How does a binder grip a surface made mostly of loops, where acidic side chains and exposed backbone lie beside greasy patches? Burying the greasy parts is favorable, but polar groups that lose their water need new partners. That is the problem posed by our target, an ABC transporter from Sharpea azabuensis, or possibly just one domain of it.

Here is the target: MARFDGTVLENICLWNSPDQNLIPSVLEDSGLKDINHIFSDGLDTMICEGGKNLSGSQKQRIAIARALYAKKAILVH

And here is the starting binder, a nanobody: QVQLQESGGGLVQAGGSLRLSCAVSGITLSRRLMYWYRQAPGKQRELVAIIYSLGDIKYADSAKGRFTISRDNTKNTVYLQMDNLKPEDTAVYYCNAWKGTSEYWGQGTQVTVSS

The predicted pose of the binder on its target:
């Protein structure tokens, strides 16, 4: 799932640019509203080695967030 | 306080080159997601290039092979080298950075490419 090394923000947005109006709703809808309790540096948390050290729950929430962000980004553009 | 300042724009003939700079203060650029965007008159702002936190780079199709994004962490500056410029590259160019959930933009620098 998290095959792109980089920050949590980067893994959610991928090629789509981050959007200040979309990110909060995506975080809430993917179960990441309390992101600073889920990831040590919130959106700035670095994911390395394809997410080797992430829990299954963390990986799943990133995957959901990624899918939601891609869908919402298309609708806005 | 985060501030971004673009520079290096100007008037250039088709086929020419320009190097844009985005000087950043208030955050470090080391391992930080940075973007270049542009907005031509009457068009929506469009993504040009991305440099990811670990150095991966992606370009819009319109920029591939002609533009190069890079960063100099010692100067806290991101660059966009633009080669083989065309009139359709005429636009205001913006850099963009994120810190947490906060988004920051520069004021933009005008690039005008004459035929």
């Amino acid at each position: 799932m998290a095959r792109f090394d980089g920050t949590v923000l980067e893994n959610i947005c991928l090629w789509n640019s981050p959007d200040q109006n979309l990110i909060p709703s995506v975080l809430e809808d993917s179960g990441l509203k309390d992101i600073n309790h889920i990831f040590s540096d919130g959106l700035d948390t670095m994911i390395c080695e394809g997410g080797k050290n992430l829990s299954g729950s963390q990986k799943q929430r990133i995957a959901i967030a990624r899918a939601l962000y891609a869908k919402k980004a298309i609708l806005v553009h | 306080q985060v501030q971004l300042q673009e520079s290096g724009g100007g008037l250039v003939q088709a086929g020419g080159s320009l190097r844009l700079s985005c000087a950043v203060s208030g955050i470090t650029l080391s391992r930080r997601l940075m973007y270049w965007y542009r907005q031509a008159p009457g068009k929506q702002r469009e993504l040009v290039a991305i440099i990811y936190s670990l150095g991966d780079i992606k370009y819009a199709d319109s920029a591939k092979g002609r533009f190069t994004i890079s960063r100099d962490n010692t100067k806290n500056t991101v660059y966009l080298q633009m080669d083989n410029l065309k009139p359709e590259d005429t636009a205001v160019y913006y850099c963009n950075a994120w810190k947490g959930t906060s988004e920051y933009w520069g004021q933009g620098t005008q690039v005008t490419v004459s035929s």

Every structure and every effect on binding is a computer prediction, with nothing measured. Residues are numbered sequentially along each chain, without an antibody scheme.

At the outset, the binder's CDR1 meets the target's E10, S17 and P18. CDR2 also engages E10, which lies in a helix, along with loop residues including W15 and M46. CDR3 reaches from the target's L9 and P18 across to L43 and D44. Each trial alters the baseline, our best design so far.

We begin in CDR2. Under L54->S and D56->F, predicted affinity moves downward. The binder's L54 rests against the target's D5, G6 and M46, while D56 only grazes the target's F4. The variant has no reliable pose, so its contacts are unknown. Serine may cover too little of the leucine's patch, but either change could be responsible.

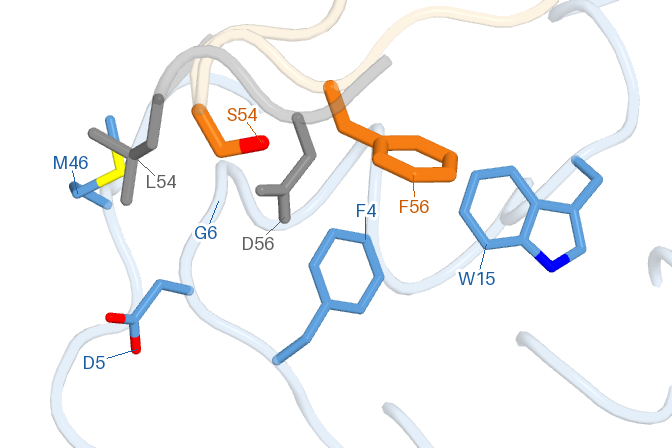
L54->S and D56->F near the target's F4, D5, G6, W15 and M46, with old side chains gray, new ones orange and target residues blue. The close-ups each come from a single predicted structure, whose polar contacts are dashed; only those that persist from model to model count as bonds in the text.

The next mutant carries Y35->W in CDR1 and W98->S in CDR3, and its predicted binding is diminished. Y35 lies against the target's S17 and P18, and W98 spreads over L9, P18, D19, Q20 and I23. Again the model cannot place the binder confidently. Serine could hardly replace that broad ring, and extra bulk at 35 may add trouble.

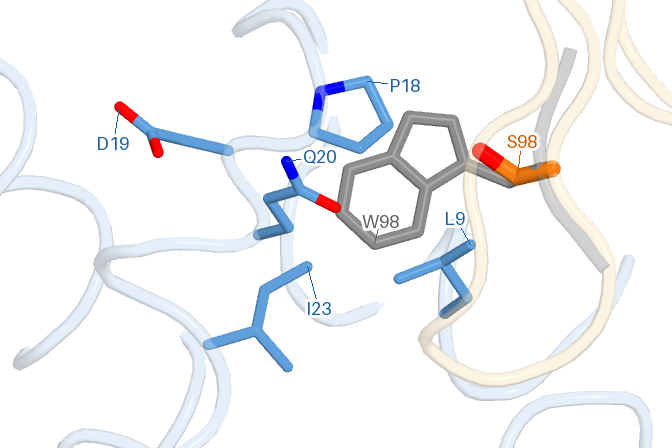
W98->S beside the target's L9, P18, D19, Q20 and I23.

Now take Y52->M with S53->Q, both in CDR2. The computed verdict is a loss. Y52 touches the target's F4 and E10 and hydrogen-bonds to the backbone of L14. S53 bonds to E10 through both backbone and side chain. No dependable pose emerges, plausibly because methionine has no hydroxyl and glutamine puts its polar group too far out.

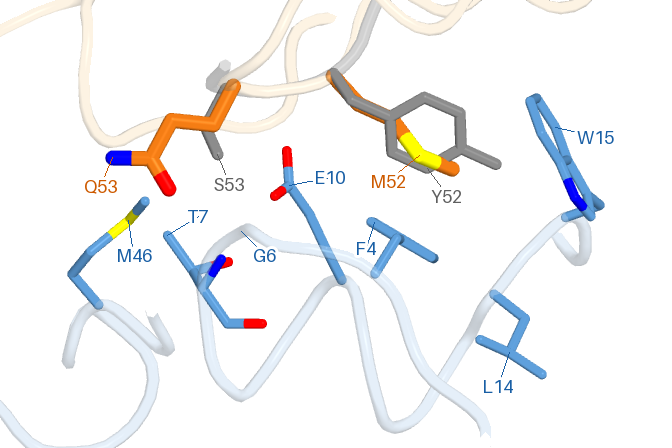
Y52->M and S53->Q among the target's F4, E10, L14 and W15.

For S53->D with T101->Y, the affinity prediction points down. Aspartate would set a negative charge beside the target's E10, and tyrosine is much bulkier than the CDR3 threonine touching the target's L43. Repulsion and crowding are both reasonable guesses, though the pose is too uncertain to check.

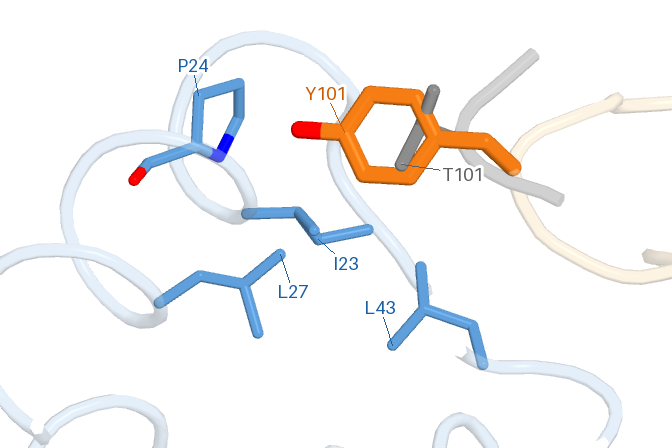
T101->Y near the target's I23, L27 and L43.

The short version for L33->H in CDR1 with E103->V in CDR3: likely better binding. Histidine keeps leucine's contact with the target's E10 and adds L9. Valine settles against the target's Q20, where glutamate only brushed P18 and Q20. Shedding a negative charge near this acidic surface may help, though we cannot divide the credit. Both changes enter the baseline.

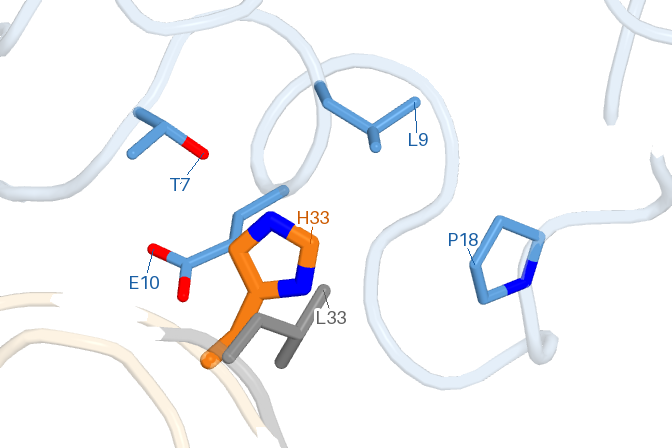
L33->H beside the target's T7, L9, E10 and P18.

Under R32->Q and Y35->I, both in CDR1, modelled affinity moves upward. Arginine skims the target's D44, and glutamine skims D44 and E10. Isoleucine keeps tyrosine's contact with the target's P18, which the binder's H33 now reaches too. Perhaps a smaller residue at 35 lets the loop nestle around the proline. We carry both changes forward.

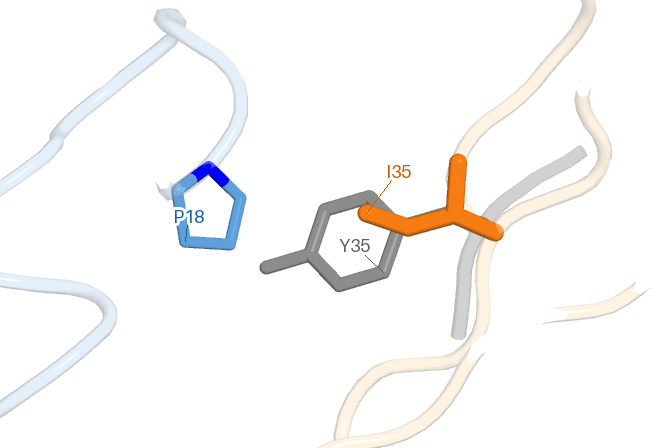
Y35->I against the target's P18.

With Y52->W and the CDR3 change K99->H, predicted binding is sharply diminished. In this baseline, Y52 sits against the target's E10 and W15, still bonded to the L14 backbone, while K99 hardly meets the target's D44. The variant finds no convincing pose. I suspect tryptophan cannot reproduce the tyrosine's geometry, though a positive charge also goes.

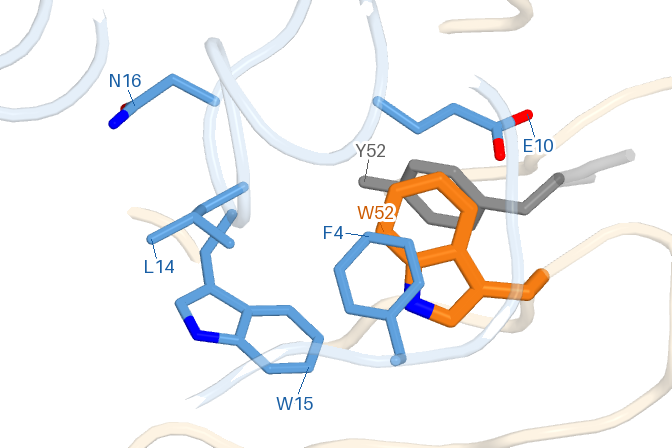
Y52->W among the target's F4, E10, L14, W15 and N16.

Next come Y52->N and L54->F, and the computed verdict is a large loss. Asparagine is probably too short to reach the target's L14 as tyrosine does, and phenylalanine may fit poorly in leucine's place over D5, G6 and M46. With no trustworthy pose, these remain inferences.

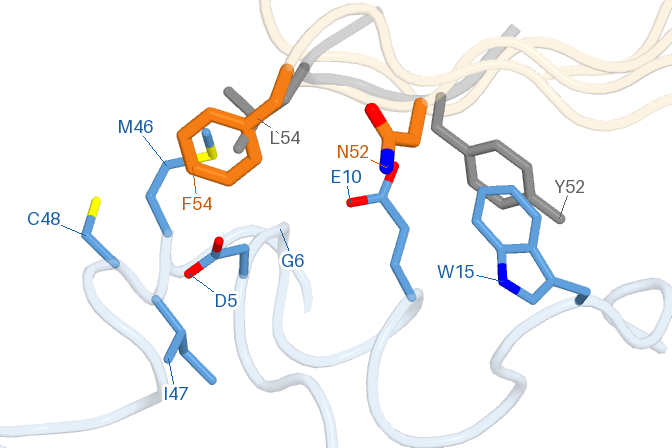
Y52->N and L54->F near the target's D5, G6, E10, W15 and M46.

For R31->D in CDR1 with S53->N, the affinity prediction points steeply down. The binder's R31 forms a salt bridge with the target's D41 in this baseline, and aspartate would turn attraction into repulsion. Asparagine may also disturb serine's close fit with the target's E10. The binder's placement becomes uncertain.

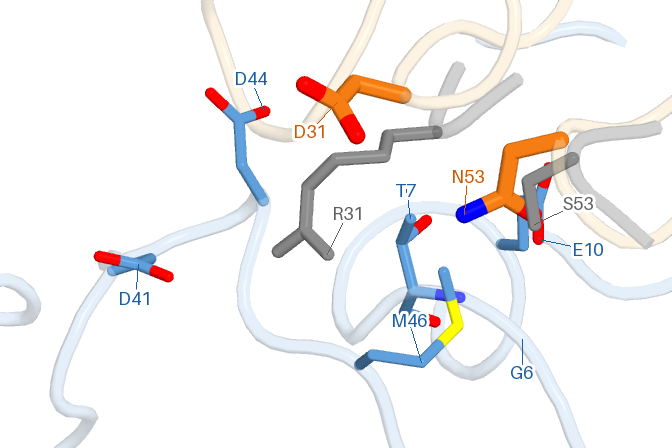
R31->D and S53->N laid onto the earlier design's pose, near the target's E10, D41 and D44.

The short version for H33->L with T101->L: likely better binding. Histidine by now contacts the target's L9 and P18, and the restored leucine covers both plus E10. L101 meets the target's L43 as threonine did, presumably making a better hydrophobic match. Elsewhere, the binder's D56 gains a salt bridge to the target's R3. This pair joins the baseline.

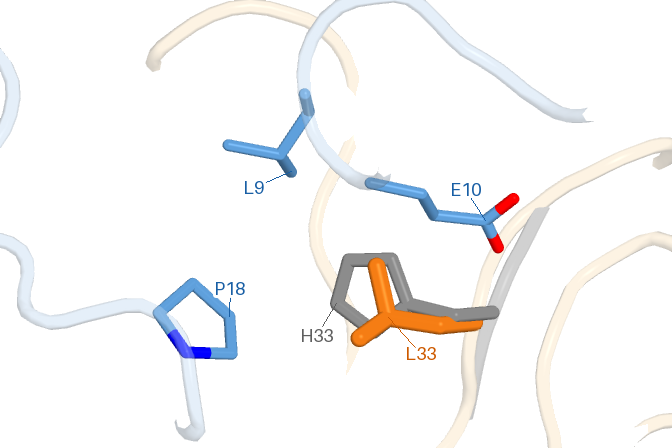
H33->L beside the target's L9, E10 and P18.

Under R31->W and V103->I, expected affinity moves far downward. R31 now only grazes the target's T7 and M46, and tryptophan makes no lasting contact. Isoleucine touches the target's Q20 just as valine does. The bridge from the binder's D56 to R3 disappears, but the local contacts hardly explain so large a drop.

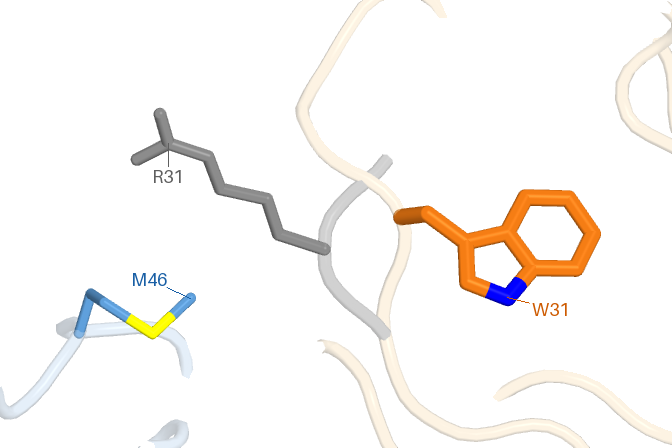
R31->W near the target's M46.

In the mutant with L33->V and S53->R, predicted binding is greatly diminished. Valine has less reach than the leucine spanning the target's L9, E10 and P18. Arginine might seem a natural partner for E10, yet no settled pose results. Serine's compact hydrogen bonding may matter more than opposite charge.

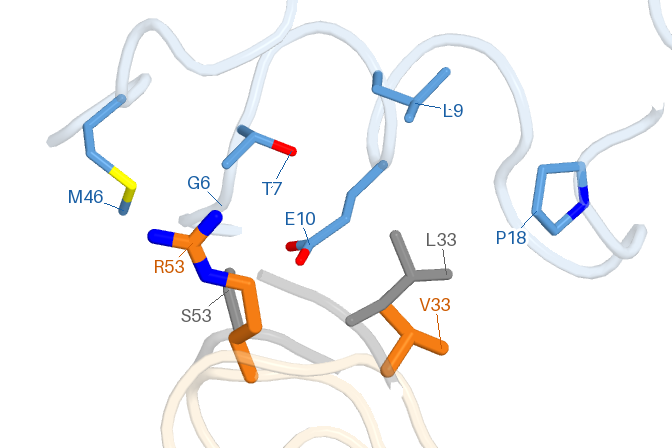
L33->V and S53->R around the target's L9, E10 and P18.

Consider L54->P with L101->I. The computed verdict is a heavy loss. Proline keeps the target's D5 and G6 but loses M46, while isoleucine still touches the target's L43. The missing methionine contact, or proline's constraint on the CDR2 backbone, could explain it, although the branching at 101 also differs.

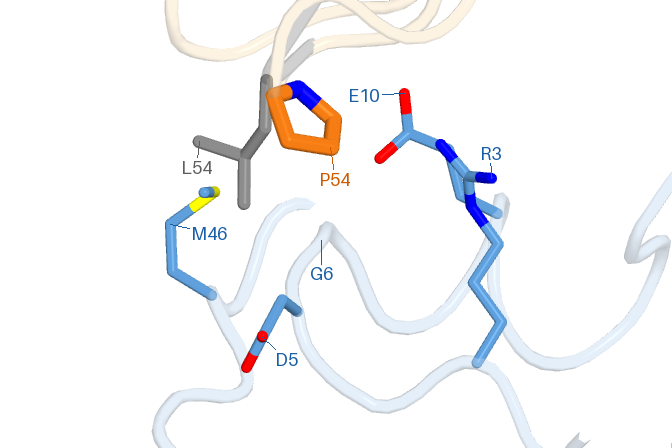
L54->P near the target's D5, G6 and M46.

For I50->L in CDR2 with W98->Y, the affinity prediction falls a long way. I50 contacts the target's S17, whereas leucine finds no steady partner. Tyrosine keeps the target's L9 and P18 and bonds to the P18 backbone, but gives up D19, Q20 and I23. The binder's D56 also loses its bridge to R3. The new bond apparently cannot make up for all that.

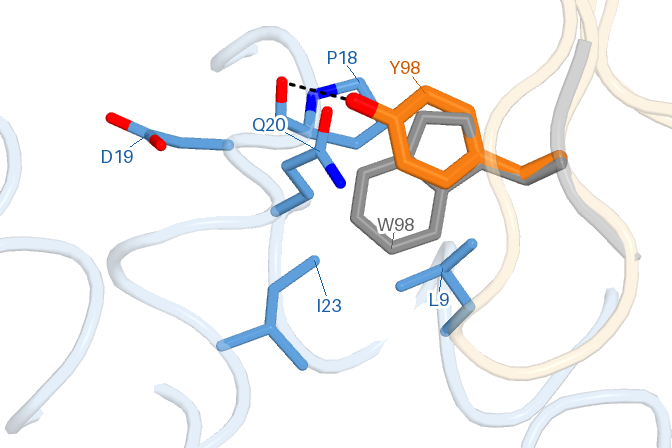
W98->Y beside the target's L9, P18, D19, Q20 and I23.

The short version for Y52->L with W98->Y: likely worse binding. Leucine stays against the target's E10 and W15 but loses the L14 bond, and Y98 makes the same trade as before. Other contacts shift: the binder's I35 moves from P18 to S17, I50 moves from S17 to W15, L101 gains I23, and K58 loses its bond to the W15 backbone. Reduced coverage at 98 is a plausible common cause in both tyrosine variants.

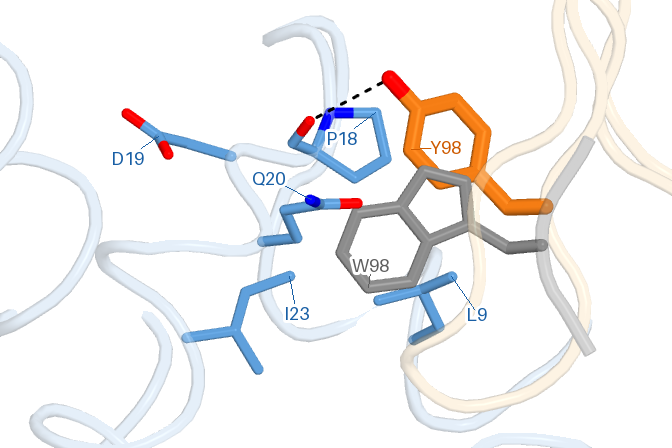
W98->Y in this variant, with the target's L9, P18, D19, Q20 and I23.

Under L33->A and Y52->F, modelled affinity moves far downward. Alanine touches the target's E10 and bonds to it through its backbone, but loses L9 and P18. Phenylalanine contacts the target's F4, E10 and L14, without tyrosine's hydrogen bond or W15 contact. The binder's L101 gains a backbone bond to Q20, while I35 leaves P18. Uncovering that proline and removing the hydroxyl may both be costly.

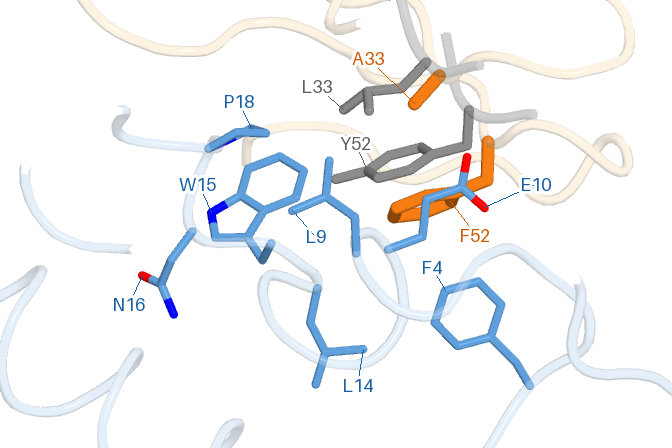
L33->A and Y52->F among the target's F4, L9, E10, L14, W15 and P18.

The best design, then, comes from the tenth trial and carries R32->Q, Y35->I, T101->L and E103->V, with leucine back at 33. It is predicted to bind far better than the start, with moderate confidence in its interface.

Here is its sequence: QVQLQESGGGLVQAGGSLRLSCAVSGITLSRQLMIWYRQAPGKQRELVAIIYSLGDIKYADSAKGRFTISRDNTKNTVYLQMDNLKPEDTAVYYCNAWKGLSVYWGQGTQVTVSS

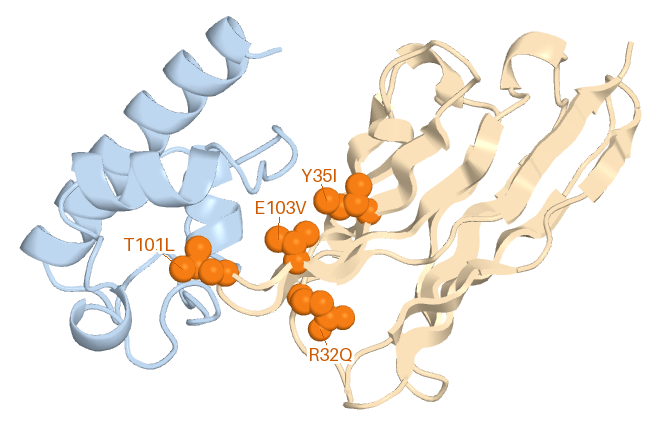
The final complex, with the target pale blue, the binder pale orange and side chains that differ from the start as orange spheres.

So what does this target want? Since changes came in pairs, single positions remain inferences. The predictions favor a broad tryptophan at binder position 98, with leucine at 33 and isoleucine at 35, around the target's L9 and P18. In CDR2, they favor tyrosine at 52 for its bond to the L14 backbone, a small serine at 53 for E10, and leucine at 54 reaching M46, supported by I50 against S17, D56 against R3 and K58 against W15. In CDR3, they favor leucine at 101 against L43 and a small, uncharged valine at 103 against Q20.

They argue against shrinking 33 or 98, enlarging 53, replacing Y52, L54 or R31, and adding negative charge beside the target's acids. Even swaps as mild as leucine for isoleucine deserve caution here.